Interviewer: The target is an IS200/IS605 family transposase from Bacteroidota, possibly just one domain of it.

Target sequence: MIHSFVRNYLHITWSSKERIKVFNSFRVRISVKNFILEKTKEIQIPVLSVNVQSEHIHLLVDLPSDICLADFVQKVKGSSSYWINQERLVDGRFSWQRGYGAFSVSASQLEIVKSYIINQDSHHKIKSFEEEYNEWKNNYGFFDD

Starting binder: MKYEVSVKDDDGNEIELSPEIERRMQKLQESRDEEAFILAHMLFDDLLEEFPDENFTVTMRKV

All structures and outcomes here are computed predictions, and none is a measurement.

What happens with the binder mutations H41E and N55D?

Designer: H41, in the binder's second helix, rests against target F129, and loop residue N55 against target R98. The pair is predicted to bind better and becomes the template, the design on which further mutations are made. E41 hydrogen-bonds to target H58 and contacts H11, T13 and Y116, while D55 forms a salt bridge with R98, although binder D45 loses its bridge to target R19. Either new carboxylate could account for the gain.

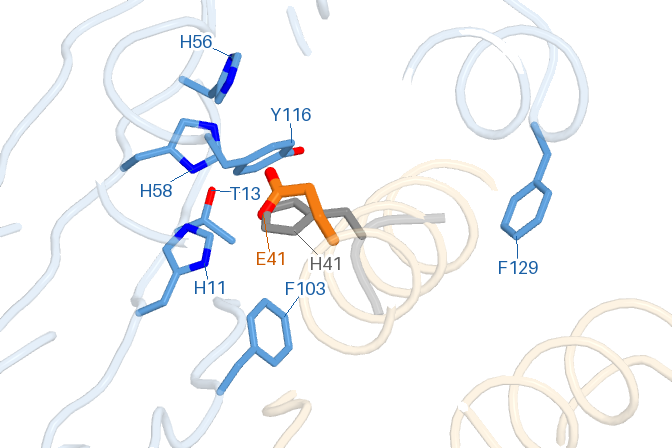
H41E among target H11, T13, H56, H58, F103, Y116 and F129, with the old side chain gray, the new one orange and target residues blue. Each close-up shows one of several predicted models, with close polar atoms joined by dashes; the description keeps to bonds found in a majority of the models.

Interviewer: What about D45Q, E49D and T57V?

Designer: On the same helix, D45 has a backbone hydrogen bond to target R19 but sits near the like charge of target E132, and E49 only grazes R19. T57, in the second strand, lies on target Y100. The predicted effect is positive, so all three join the template. Q45 hydrogen-bonds to R19 and touches target F129, D49 makes a salt bridge with R19, and V57 stays on Y100. Less repulsion and better pairing with the arginine may both help.

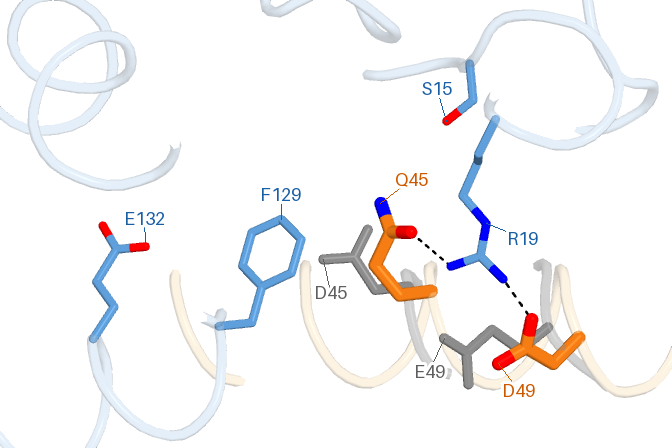
D45Q and E49D with target S15, R19, F129 and E132.

Interviewer: How does L48F fare?

Designer: L48, also in the second helix, leans on target R19. This mutant is predicted to bind worse, so leucine stays. The ring reaches target S15 and Q97 as well as R19, but binder D55 and F56 lose their contacts with target G99. The extra bulk may disturb the neighboring binder loop.

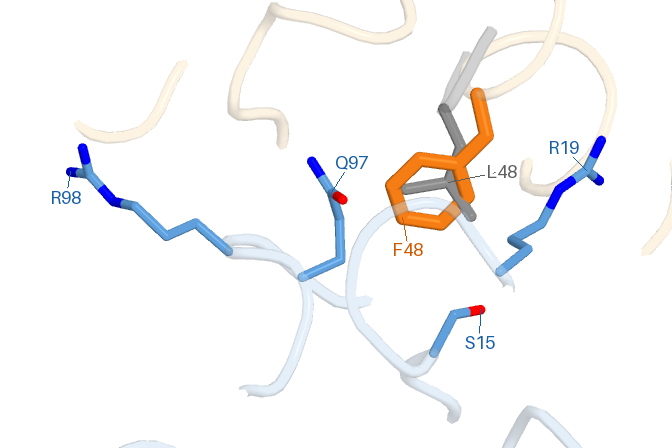
L48F with target S15, R19, Q97 and R98.

Interviewer: And E34K, E41R and L48M together?

Designer: All lie in the second helix. E34 touches target W136 and F142, E41 hydrogen-bonds to target H58 and Y116, and L48 meets R19. The predicted effect is strongly negative, and the template stands. No reliable bound arrangement emerges, so there are no new contacts to read. A long, positive arginine plausibly fits poorly where glutamate accepts hydrogen bonds, but the other mutations may share the blame.

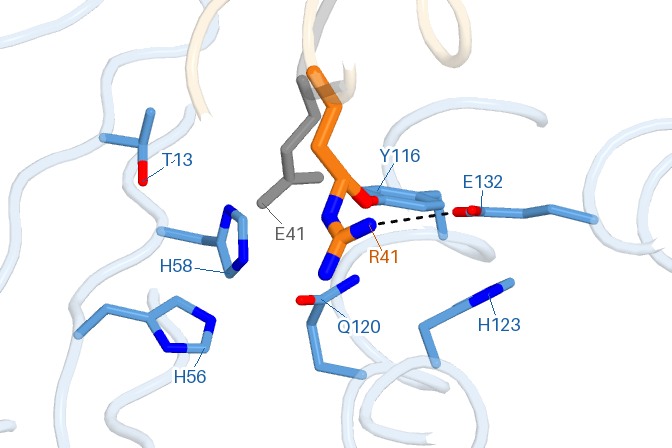
E41R with target T13, H56, H58, Y116, Q120, H123 and E132.

Interviewer: What does R32L do?

Designer: R32, in a binder loop, lies against target F142 and hydrogen-bonds to its backbone. Predicted binding is essentially unchanged, and the mutation is not kept. Leucine retains the F142 contact without the hydrogen bond, which suggests that bond is worth little.

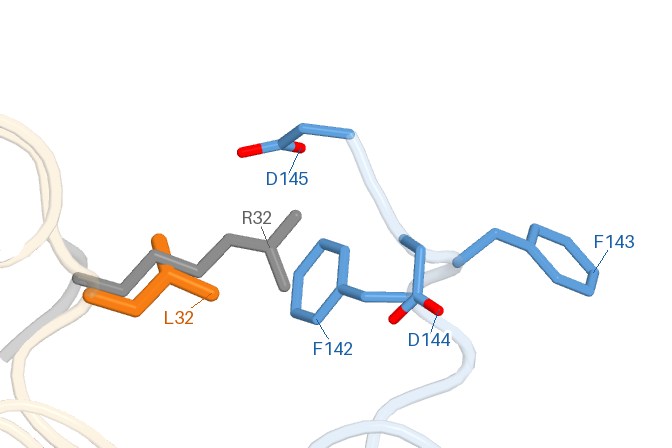
R32L with target F142, F143, D144 and D145.

Interviewer: What about E41Q?

Designer: Besides bonding to target H58 and Y116, E41 touches target F129. With glutamine the binder is predicted to bind worse, so E41 remains. Q41 keeps the F129 contact but trades both hydrogen bonds for one to target H11. Since the side chains are nearly the same size, the site probably prefers a charged carboxylate, which accepts hydrogen bonds through both oxygens, to a neutral amide.

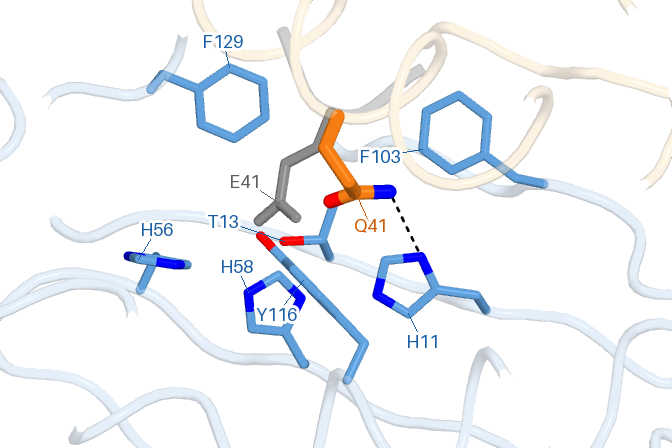
E41Q with target H11, T13, H56, H58, F103, Y116 and F129.

Interviewer: How do Y3H, A40T and V58L turn out?

Designer: Y3, in the first strand, hydrogen-bonds to target Q109. Helical A40 and strand residue V58 both touch target F103, and the V58 backbone pairs with target Y100 and A102. The mutant is predicted to bind far worse and is dropped. H3 has no stable target contact, while T40 and L58 keep the old ones, and binder E41 loses its bonds to target H58 and Y116. Larger side chains against F103 might shift the helix, though losing the tyrosine could also matter.

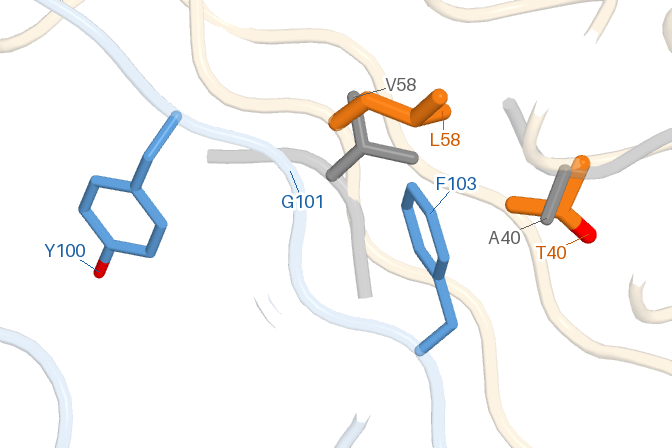
V58L and A40T with target Y100, G101 and F103.

Interviewer: And D33I with L48A?

Designer: D33, at the start of the second helix, brushes target Q109, and L48 rests on target R19. Here the predicted effect is large and negative, so neither is kept. I33 settles against Q109, but A48 leaves R19 and hardly reaches target Q97. Alanine may be too small to fill leucine's place. Aspartate often stabilizes the start of a helix, so its loss is another possible cost.

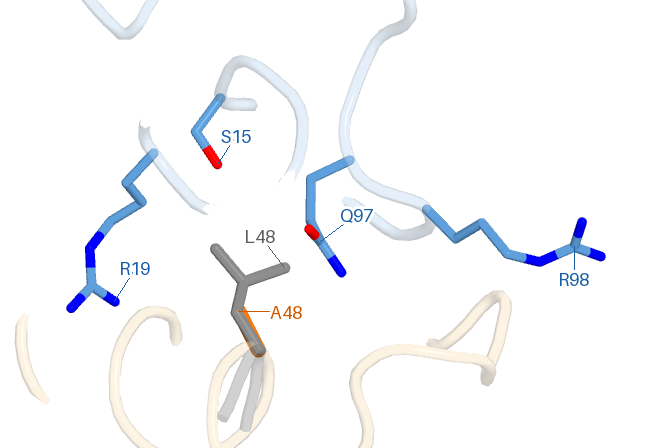
L48A with target S15, R19, Q97 and R98.

Interviewer: What comes of E34I, A40I and F44M?

Designer: E34 contacts target W136 and F142, and A40 contacts F103. F44, further along the helix, nestles among target T13, W14, G99, Y100 and G101. This combination is predicted to bind much worse and is set aside. The binder cannot be placed on the target with confidence. Losing the broad aromatic ring or crowding F103 could be responsible, but neither is examined alone.

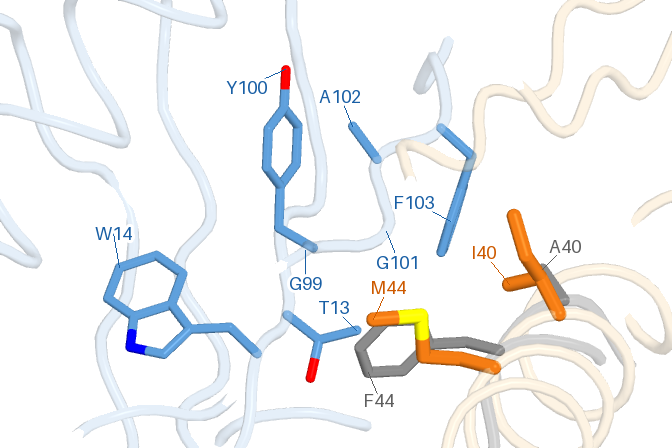
F44M and A40I with target T13, W14, G99, Y100, G101, A102 and F103.

Interviewer: What about Y3F, L39I and E54D?

Designer: Y3 bonds to target Q109, helical L39 lies against target Y133, and loop residue E54 skims target R98 and G99. The predicted effect is sharply negative, leaving the template as it is. Neither F3 nor I39 holds a steady target contact, and D54 only grazes Q97 and R98. Phenylalanine lacks the hydroxyl for the Q109 bond, and isoleucine, branched near the backbone, suits helices less well than leucine. Either may contribute.

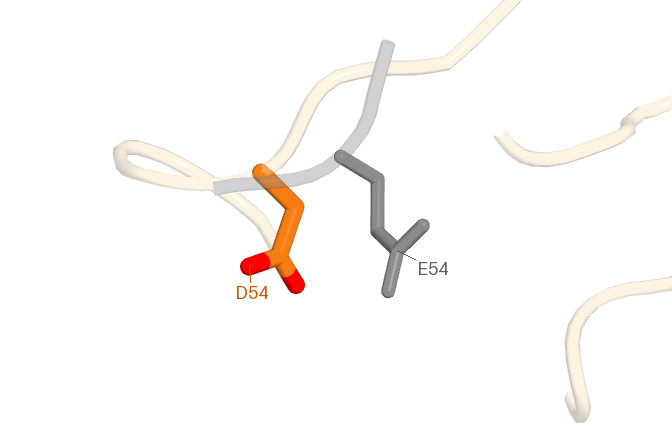
E54D, with no target residue near enough to be drawn.

Interviewer: How does E35D with L48Y compare?

Designer: E35, in the second helix, touches target W136, while L48 touches R19. The pair is predicted to bind worse and is not carried forward. The shorter D35 scarcely reaches W136. Y48 contacts target S15, R19 and Q97 and hydrogen-bonds to the S15 backbone, but binder E41 loses its bond to target H58. As with phenylalanine, a ring here may gain contacts at its neighbors' expense, though D35 clouds that reading.

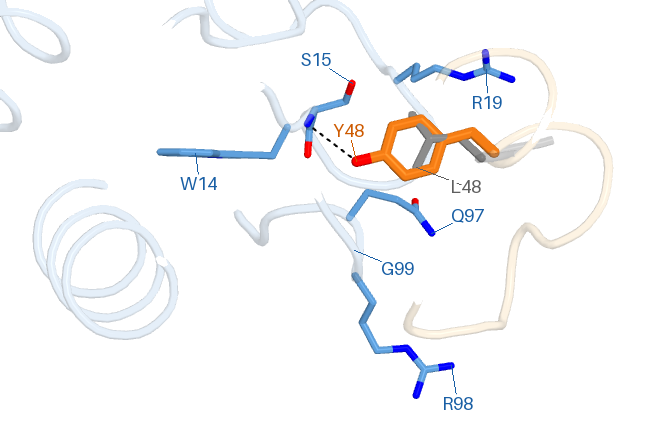
L48Y with target W14, S15, R19, Q97, R98 and G99.

Interviewer: And R32S?

Designer: This removes the arginine that lies against target F142 and bonds to its backbone. The predicted effect is about neutral, and the template keeps R32. Serine makes no lasting contact with the target, so this loop position appears to contribute little.

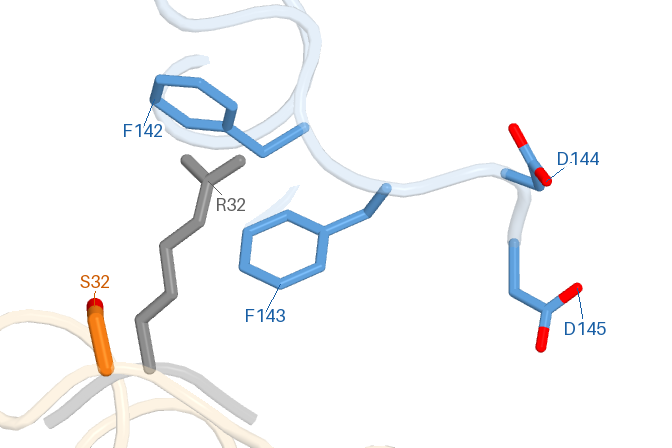
R32S with target F142, F143, D144 and D145.

Interviewer: What happens with E34I, Q45A and E54Q?

Designer: E34 sits against target W136 and F142, Q45 bonds to target R19 and touches F129, and E54 brushes R98 and G99. The mutant is predicted to bind worse, so none is retained. I34 moves onto target I112 and Y116, A45 hardly reaches R19, and Q54 remains peripheral. The lost hydrogen bond to R19 is a plausible cause, although it is not isolated.

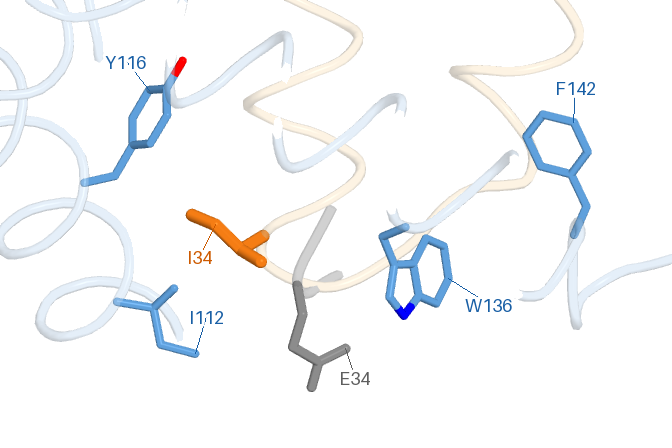
E34I with target I112, Y116, W136 and F142.

Interviewer: What does I38P do?

Designer: I38, early in the second helix, contacts target Y116, Y133 and W136. The predicted effect is strongly positive, and this mutant becomes the template. P38 keeps only Y116, while binder E34 and E35 lose W136 and binder L39 loses Y133. These contacts do not explain the gain. Proline usually disrupts helices but is better tolerated near their start, where it might favor a shape that seats the rest well.

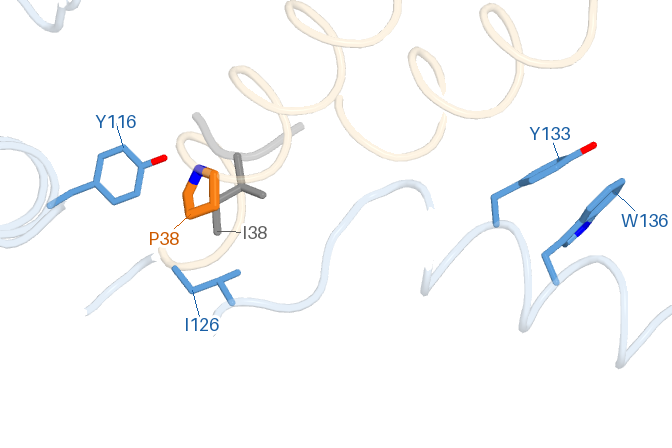
I38P with target Y116, I126, Y133 and W136.

Interviewer: On that template, what about L48F with V58L?

Designer: L48 still rests on target R19, and V58 touches target F103 while pairing with the Y100 and A102 backbone. The mutant is predicted to bind far worse and is discarded. F48 contacts target E18, R19 and Q97, and L58 preserves valine's contacts, but binder F56 comes off target G99. Added bulk at either position could be the problem.

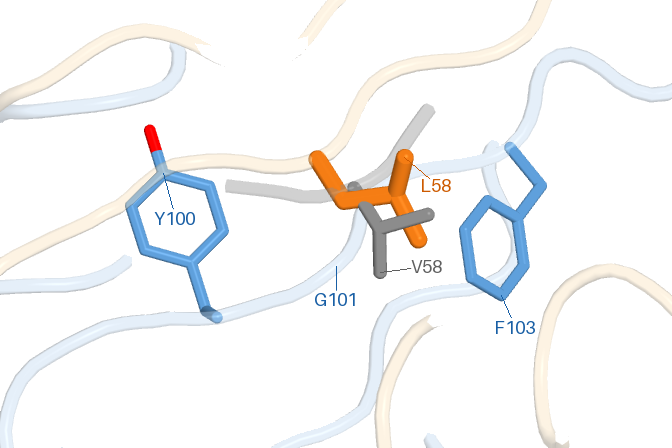
V58L with target Y100, G101 and F103.

Interviewer: And L48F alone, now with P38 present?

Designer: Only the leucine against target R19 changes. The predicted effect is strongly negative, so L48 stays. The ring spreads over target S15, E18, R19 and Q97, while binder E41 loses a bond to target H56, binder F44 leaves target W14, and binder D55 loses its bond to target G99. Crowding again seems likely. L48F is enough for a large predicted loss, which leaves the effect of V58L unresolved.

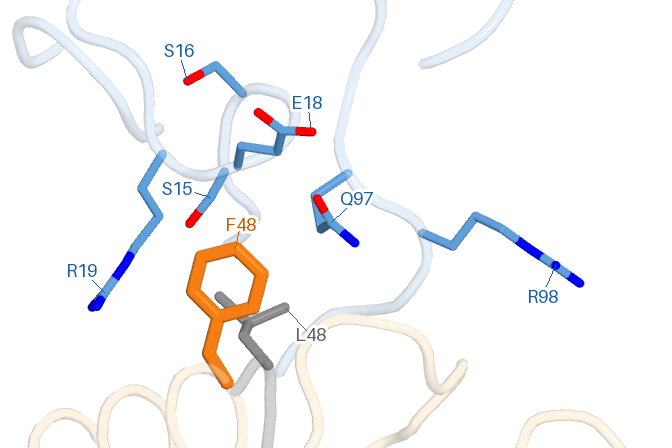
L48F with target S15, S16, E18, R19, Q97 and R98.

Interviewer: How does F44Y fare?

Designer: In this template F44 lies against target T13, W14 and Y100. Predicted binding stays about level, and phenylalanine is retained. Tyrosine preserves those contacts and adds hydrogen bonds to the side chain and backbone of target S15. Those bonds may only repay the cost of taking the hydroxyl out of water.

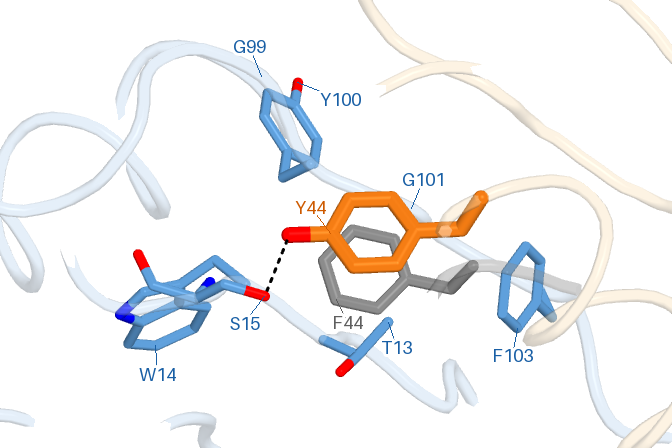
F44Y with target T13, W14, S15, G99, Y100, G101 and F103.

Interviewer: Which design comes out best overall?

Designer: The template carrying I38P, H41E, D45Q, E49D, N55D and T57V. It is predicted to bind far better than the starting binder, with a confidently modelled interface.

Final binder: MKYEVSVKDDDGNEIELSPEIERRMQKLQESRDEEAFPLAEMLFQDLLDEFPDEDFVVTMRKV

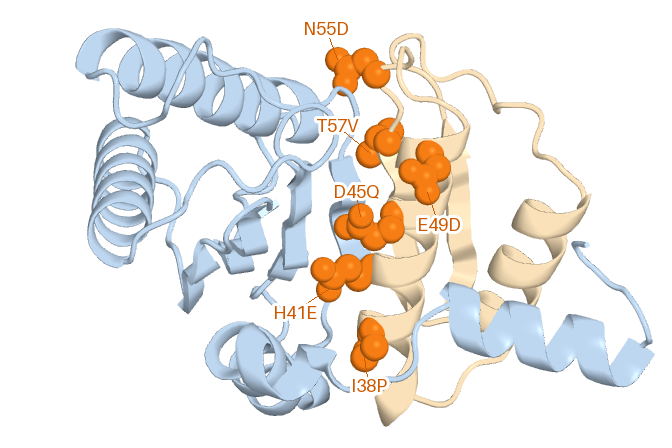
The whole final complex, with the target pale blue, the binder pale orange and side chains that differ from the start as orange spheres.

Interviewer: So what does this target want from a binder?

Designer: The predictions favor a strand and a helix working together. Binder F56, V58 and M60 pair with the backbone of target Y100, A102 and S104, while binder F37, A40, V58 and M60 surround target F103. Along the helix, the predictions favor proline at 38 against target Y116, glutamate at 41 for target H56, H58 and Y116, an aromatic ring at 44, and leucine at 48. Glutamine at 45 and aspartate at 49 suit target R19, and tyrosine at 3 reaches target Q109, though their support comes from combined mutations. Binder position 32 is tolerant.

The clearest things to avoid are phenylalanine at 48 and giving up the carboxylate at 41. Larger residues at 40 or 58, and alanine or tyrosine at 48, appear only in unfavorable combinations, so they call for caution. Extra contacts alone do not ensure better predicted binding, especially when they come at the expense of existing ones.